Mutating a helical minibinder against a HEPN domain-containing protein

A surface that mixes lysines with exposed hydrophobic side chains poses an awkward chemical problem: a binder has to cover the greasy parts without stranding charges or hydrogen-bonding groups away from water. This site, on a HEPN domain-containing protein from unclassified Methanosarcinaceae, was such a surface, mostly helical with a loop at one edge. Nothing here was measured at the bench; the structures and all effects on binding came from computation.

Target sequence: MGKNIKGQDLQSDFKPIHFLYISKYLFKVAQNDCPIPDSAYRSAISRAYYAAFLEARSYAANRMDFSSSKTGKDHTILANFYKKSKEHSVQDIGDYLFKLKKWRLISDYDIPAEYSVPIKEQAKDAILHSIQIFSKLRSMN

Starting binder, 69 residues: NEEELEEKEHEIQDDLSDAIDGLRGGEIDAKEAKKLLKKAAKKFKKIGSKDKIIKELIKILKSLIKQAQ

In silico complex, binder last:
């Protein structure tokens, strides 16, 4: 007797910003009588990263001649691609992606004692960095 | 330089997290995970890094390999 979960959450119109919306939702849930607030904050951090990563990768591929490695190495390759730009605001996207990537690793793999702030504040920082990446990409046209 | 060191640290982090995900998801077995761990640990030692995230990812992957054997 198995459960079929597949049919309840199909998304035919997924966009990377939807992960940022989910990140914000989980952040709010964690503060409102959530029985598992740590997990909600960790998930918010992870979703904030993936929102920014997917959006930045799509932008780089469509507008900046980036070629995906089609492997998990894209996390580093993409951030380096932005970081090595001559334009300072584009370099900032790379810096923010590296910060978000580290916070996501700590959250997803439960790496002890690597946050310098409480997890609620870390999740807020992750959401803000993700928002800034979307804003910076939008200003680049 | 420190920027080049950080870049290599990020690459090792990606290699290790991919191996952890692959082993947990059944996409690779313990034998392949051991090969990936050995390669990543060798790179980590060669660059002289003290990155705590890499150290913890190595511990996690070792534990998962032991459980899968």

In the starting model, the binder's first helix ran past the target's Lys73, Thr76, Asn80, Lys101 and Tyr109. Its third helix also met Tyr109 and reached the target loop carrying Ile111, Pro112 and Glu114. Each mutant was built on the reference, meaning the best design so far, and compared with it. All mutations were in the binder.

E7R/I53K was predicted to impair binding severely. In the first helix, Glu7 had lain against the target's Asn80 and paired with its Lys84, while Ile53 in the third helix had rested on the target's Lys102 and Ile111. The mutant could not be placed reliably. Each mutation brought a positive charge toward a target lysine, so repulsion was plausible, but either could have been responsible.

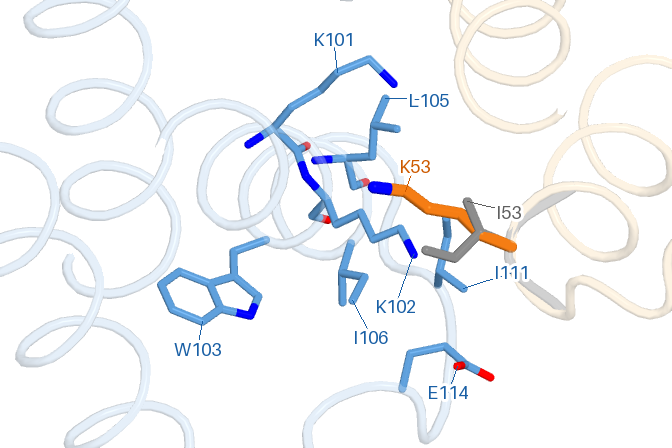
I53K laid onto the earlier design's pose near the target's Lys102 and Ile111, with the old side chain gray, the new one orange and target residues blue. The close-ups each come from a single predicted structure, whose polar contacts are dashed; a bond that most other predictions lack is treated as absent in the text.

With E56Q/L57I, predicted affinity was much lower. These third-helix neighbours had covered the target's loop edge, Glu56 against Ile111 and Pro112, and Leu57 against Tyr109 and Ile111. No dependable pose emerged. Isoleucine branches closer to the backbone than leucine and may have fitted poorly, although that could not be separated from the loss of the charge next door.

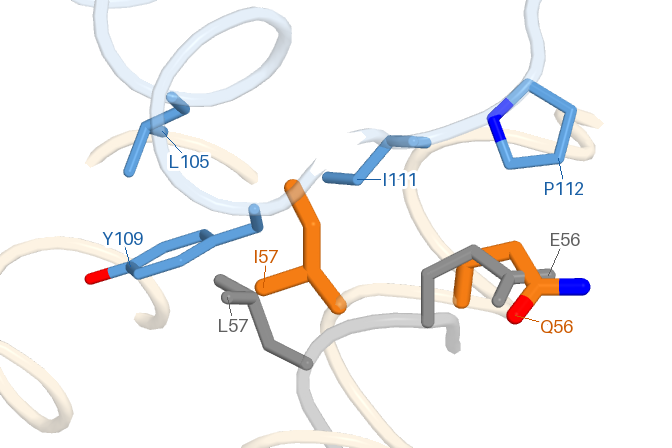
E56Q and L57I beside the target's Tyr109, Ile111 and Pro112.

The modelled interface improved with E7V/Q67E, which became the reference. Val7 kept the contact with the target's Asn80 but gave up the salt bridge to Lys84, and the binder's Asp14 stopped leaning on the target's Lys73. Position 67, late in the third helix, had no lasting contact before or after. The contacts did not explain the gain, but the Lys84 salt bridge was evidently dispensable.

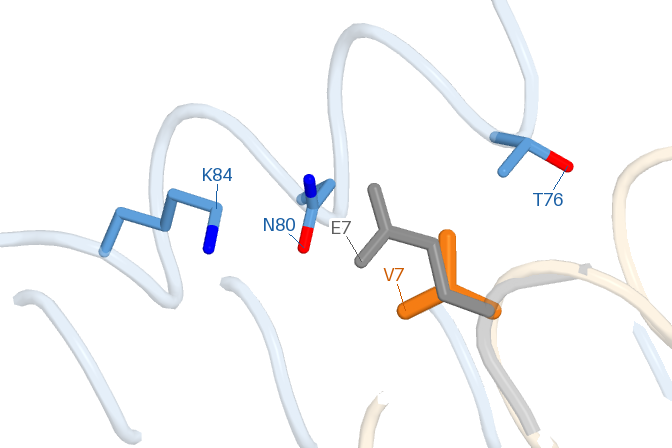
E7V with the target's Thr76, Asn80 and Lys84.

H10N was predicted to improve binding and was carried forward. Like the histidine in the reference, Asn10 sat against the target's Thr76 and Phe98, hydrogen-bonded to Lys101, and bonded to Thr76 through its own backbone. Further along the first helix, the binder's Ser17 lost a backbone hydrogen bond to the target's Tyr109. Since position 10 kept the same partners, I could only infer that a compact amide suited the space better than a ring.

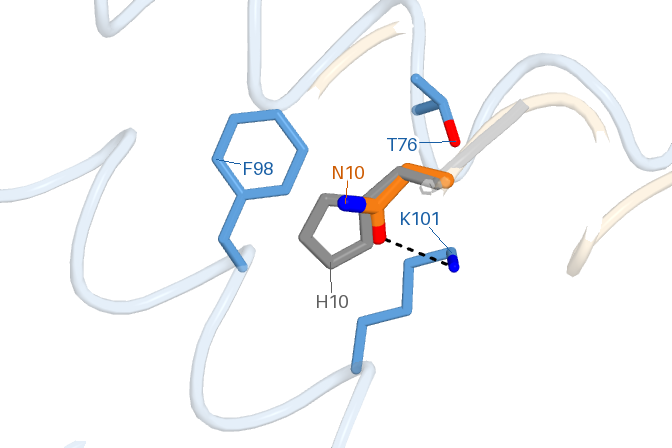
H10N among the target's Thr76, Phe98 and Lys101.

For D21F, predicted affinity was far lower. Asp21, toward the end of the first helix, had both touched and hydrogen-bonded to the target's Tyr109. Phenylalanine cannot accept such a bond, and its ring found no stable contact in exchange. New links from the binder's Ser17 to Tyr109, and from its Lys52 to the target's Glu114, did not compensate. The tyrosine seemed to need a polar partner here.

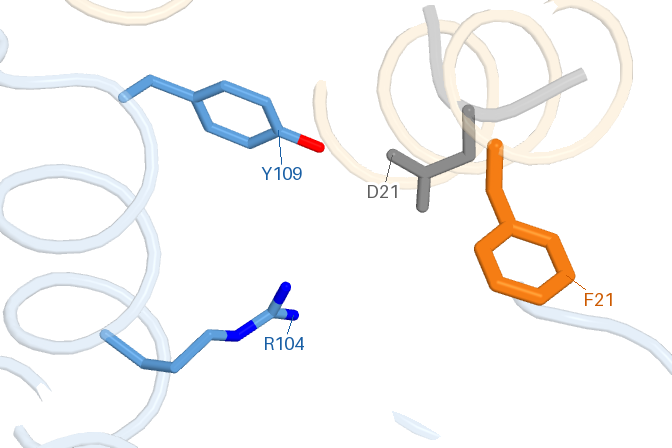
D21F near the target's Arg104 and Tyr109.

D15F/R24A made the modelled interface deteriorate sharply. Asp15 had formed a salt bridge with the target's Lys73, and Arg24 had only grazed Tyr109; neither first-helix replacement engaged the target. The binder's Asp21 also stopped packing on Tyr109, although its Asn10 and Asp14 settled against the target's Lys101 and its Ser17 regained the backbone bond to Tyr109. The lost salt bridge was the likeliest cause, but it was not tested alone.

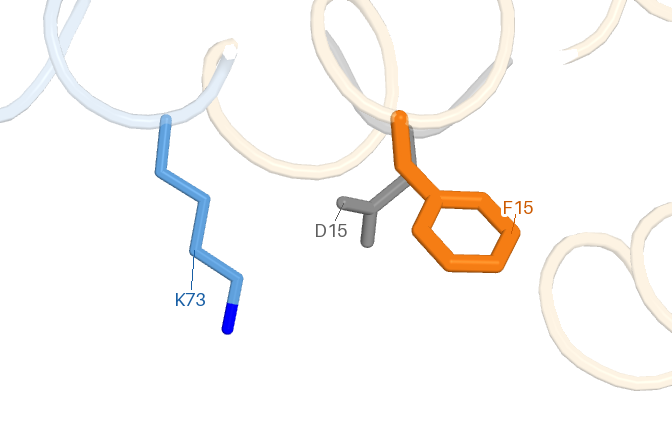
D15F beside the target's Lys73.

N10Q was predicted to impair binding badly. Asn10 had fitted against the target's Thr76 and Phe98 while bonding to Lys101, whereas the glutamine mutant had no trustworthy pose. The two side chains carry the same amide and differ by one methylene, which suggested that reach and geometry mattered here as much as the functional group.

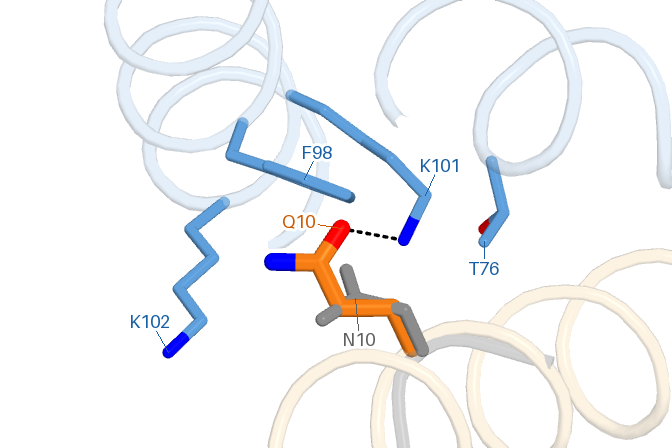
N10Q with the target's Thr76, Phe98, Lys101 and Lys102.

K62R left predicted affinity essentially unchanged, and the reference stood. Neither lysine nor arginine at this third-helix position made a persistent target contact, and the charge was conserved. The binder's nearby Ile60 slipped off the target's Tyr109 with no evident cost.

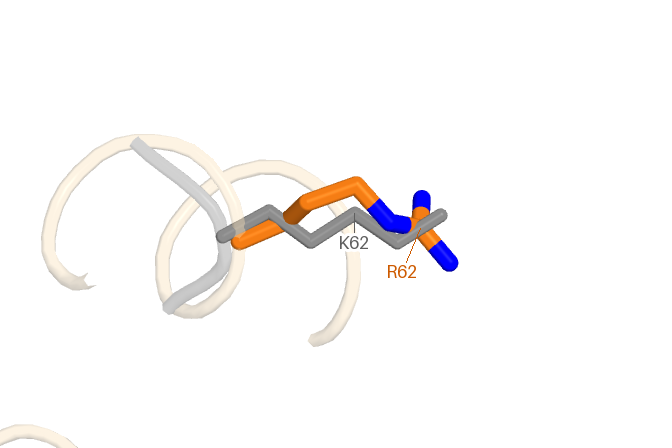
K62R, with no target residue close enough to be drawn.

The modelled interface deteriorated greatly with N10D/K52E. The reference had Asn10 bonded to the target's Lys101 and Lys52, in the third helix, against the target's Glu114; the mutant's placement was too uncertain to read contacts from. Aspartate is the size of asparagine but would be costly to bury beside the target's Phe98, and Glu52 might have repelled Glu114. The pair did not distinguish these explanations.

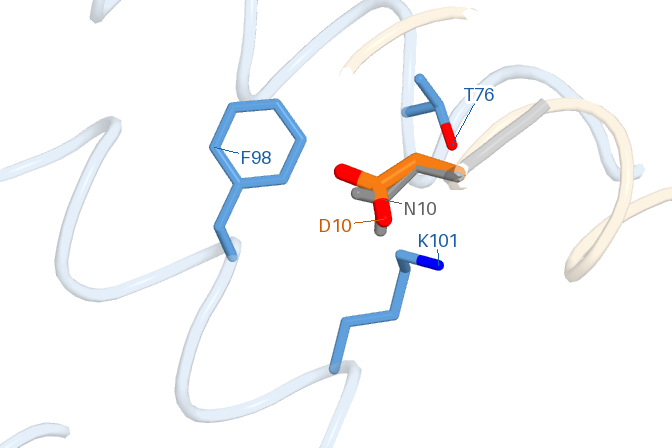
N10D among the target's Thr76, Phe98 and Lys101.

E11M/S17A gave a higher predicted affinity and became the new reference. Glu11 had touched only the target's Thr76, whereas Met11 spread across Lys73, Thr76 and Ile77. Ala17 lay against the target's Tyr109, as the serine had. A flexible nonpolar chain plausibly suited the threonine methyl, the isoleucine and the lysine's aliphatic stem, while alanine generally stabilizes a helix. Either first-helix mutation, or both, could have supplied the gain.

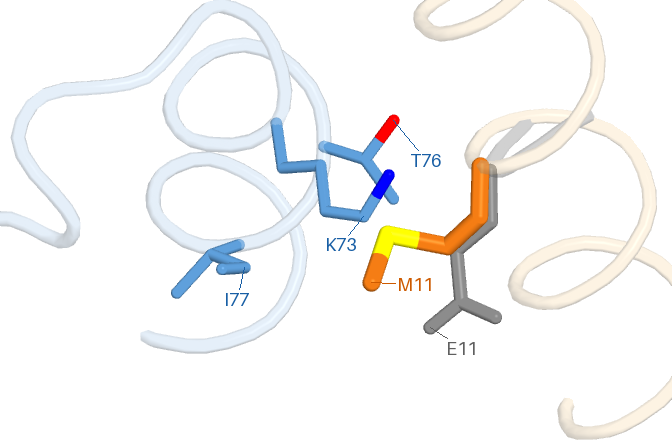
E11M with the target's Lys73, Thr76 and Ile77.

E56S was predicted to make little difference to binding and was not kept. The shorter serine still touched the target's Ile111 but no longer reached Pro112, and the binder's Ile53 picked up a contact with Ile111. Position 56 apparently needed neither a charge nor a long side chain. That cast some suspicion on L57I in the earlier E56Q/L57I mutant, without settling the matter.

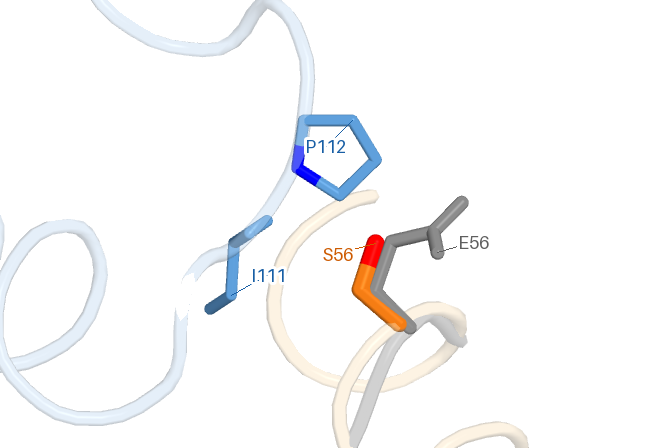
E56S beside the target's Ile111 and Pro112.

Predicted affinity was much lower for D14Y/D21G. Asp14 had been the polar hub of the first helix, lying against the target's Gly72 and Lys73, hydrogen-bonding to both the backbone and side chain of Thr76, and pairing with Lys101. Asp21 had held the target's Tyr109. No credible pose was found for the mutant. A bulky tyrosine could hardly reproduce the carboxylate's network, and glycine both removes a bonding group and loosens a helix, so both mutations were suspect.

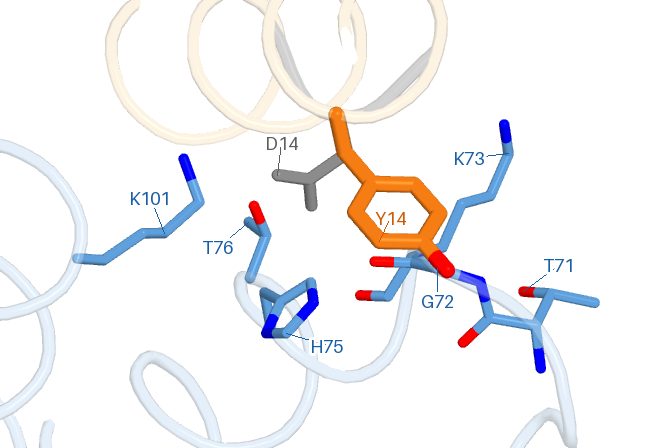
D14Y laid onto the earlier design's pose, near the target's Gly72, Lys73, Thr76 and Lys101.

With G22K/K46R, the modelled interface was about as good as before, so the reference stayed. Position 22 in the first helix and position 46 in the second made no sustained contact with the target in either form. The added positive charge presumably lay too far from the site to matter.

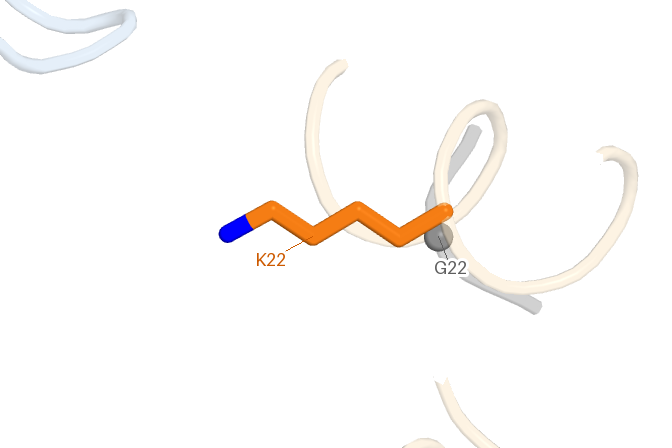
G22K, with no target residue near enough to be shown.

V7L/M11I had no appreciable effect on predicted affinity and was not adopted. Leu7 met the target's Asn80 as valine had, and Ile11 kept Lys73 and Thr76 but fell short of Ile77. The binder's Lys43 also ceased to sit close to the like charge of the target's Lys73. Both positions appeared to tolerate another aliphatic side chain, unless small gains and losses cancelled.

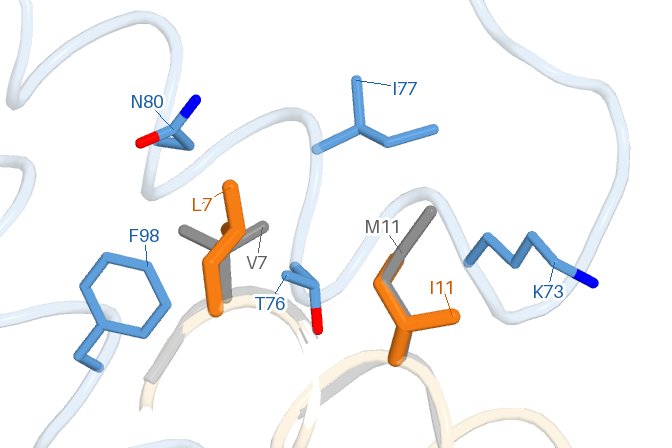
M11I and V7L with the target's Lys73, Thr76, Ile77 and Asn80.

N10H/L57F was predicted to impair binding heavily. His10 kept the asparagine's partners, and Phe57 added the target's Leu105 to the Tyr109 and Ile111 that leucine had covered. Elsewhere in the binder, Ile53 gained Ile111, Ile60 lost Tyr109, and Lys43 moved away from the target's Lys73. These contacts offered no clear explanation. Histidine had already fared worse than asparagine at position 10, so the phenylalanine could not simply be blamed.

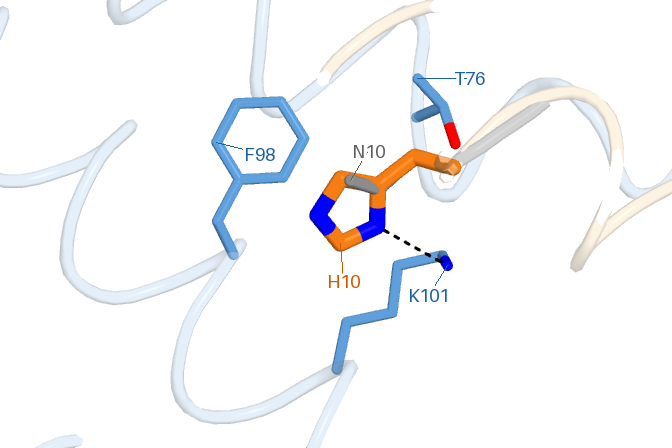
N10H among the target's Thr76, Phe98 and Lys101.

K46R on its own left the modelled interface much the same and was set aside. This second-helix position stayed clear of the target with either basic side chain, in keeping with the result for G22K/K46R.

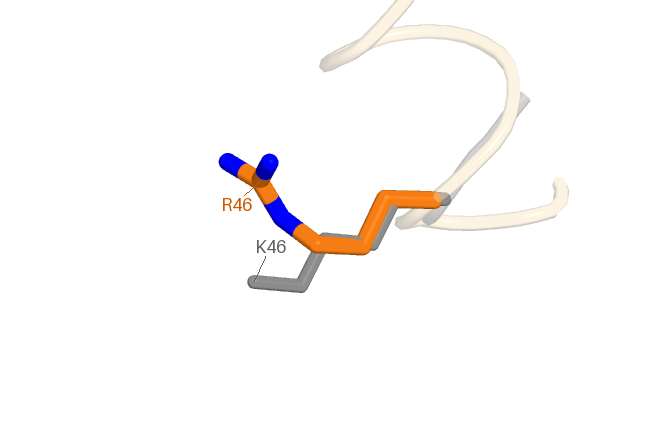
K46R, with no target residue within drawing range.

For N10Q/K52Y, predicted affinity was far lower. Here Gln10 did reproduce the asparagine's contacts. Tyr52 kept the lysine's contact with the target's Glu114, extended over Ile111 and Pro112, and hydrogen-bonded to the Pro112 backbone, while the binder's Ile53 traded the target's Lys102 for Ile111. The richer contacts did not account for the outcome. N10Q had been damaging alone and may have been so again, leaving the tyrosine's own worth unknown.

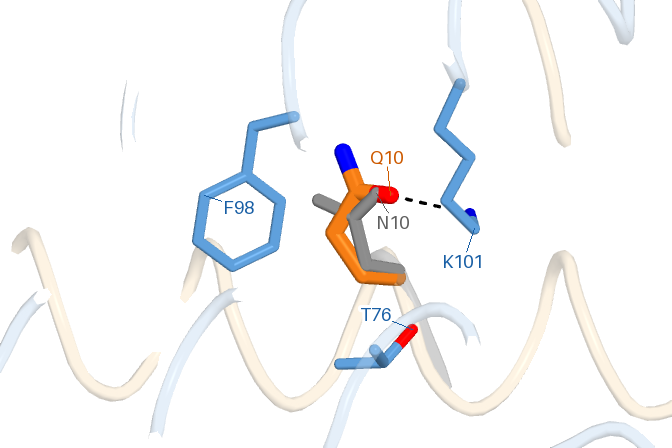
N10Q beside the target's Thr76, Phe98 and Lys101.

A17W caused the modelled interface to deteriorate markedly. Ala17 had touched just the target's Tyr109, while the tryptophan also reached His75, Lys101, Arg104 and Leu105. The binder shifted, however, and its Met11 lost the target's Ile77, its Asp21 no longer packed on Tyr109, and its Leu57 lost Ile111. The indole probably acted as a wedge where only a small residue had room, gaining local contacts at the expense of the overall fit.

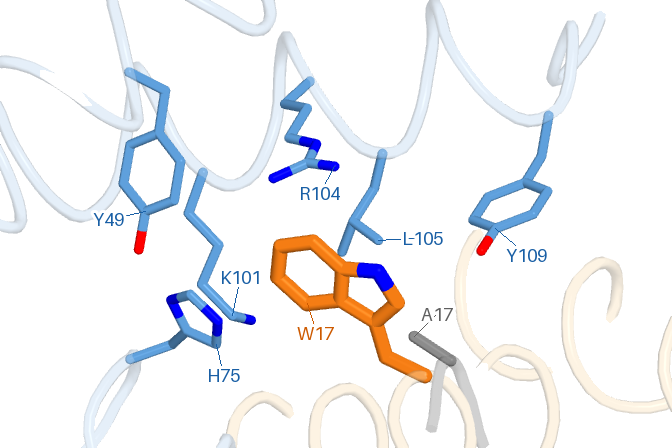
A17W among the target's His75, Lys101, Arg104, Leu105 and Tyr109.

The best design overall was therefore the reference carrying E7V/H10N/E11M/S17A/Q67E. Its predicted affinity was much higher than that of the starting binder, and its interface was modelled with confidence.

Final sequence: NEEELEVKENMIQDDLADAIDGLRGGEIDAKEAKKLLKKAAKKFKKIGSKDKIIKELIKILKSLIKEAQ

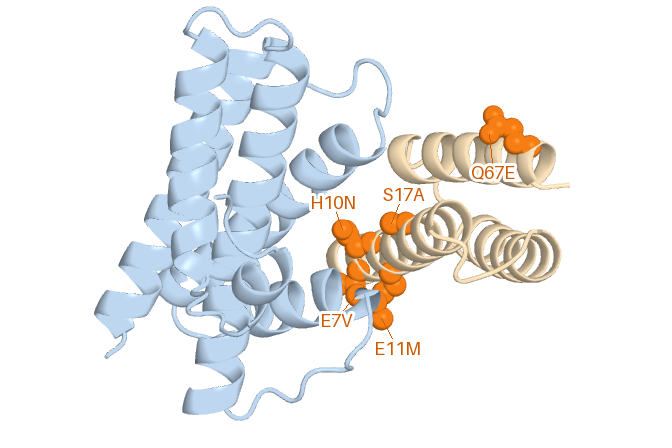
The whole final complex, with the target pale blue, the binder pale orange and the side chains that differ from the start as orange spheres.

For this target, the predictions favored a first helix with short, well-placed polar side chains. The clearest preferences were asparagine at binder position 10, against the target's Thr76, Phe98 and Lys101, and aspartate over phenylalanine at 21, bonding to Tyr109. Asp14 and Asp15, which paired with the target's Lys101 and Lys73 respectively, looked worth keeping, although each was changed only alongside another mutation. Around this polar core, the better models had aliphatic residues at binder positions 7 and 11, facing the target's Asn80 and its Lys73 and Thr76, and a small residue at 17 against Tyr109.

On the third helix, the favored models kept Ile53 against the target's Lys102 and Leu57 over Tyr109 and Ile111, while position 56 accepted serine and the outlying positions 22, 46 and 62 tolerated the changes tried. The predictions argued against a larger side chain at 10 and against aromatic bulk at 17 or 21. More tentatively, they discouraged removing the acids that served the target's lysines or placing like charges opposite each other. Extra contacts were no guide in themselves: the models favored side chains that fitted while leaving the rest of the binder seated.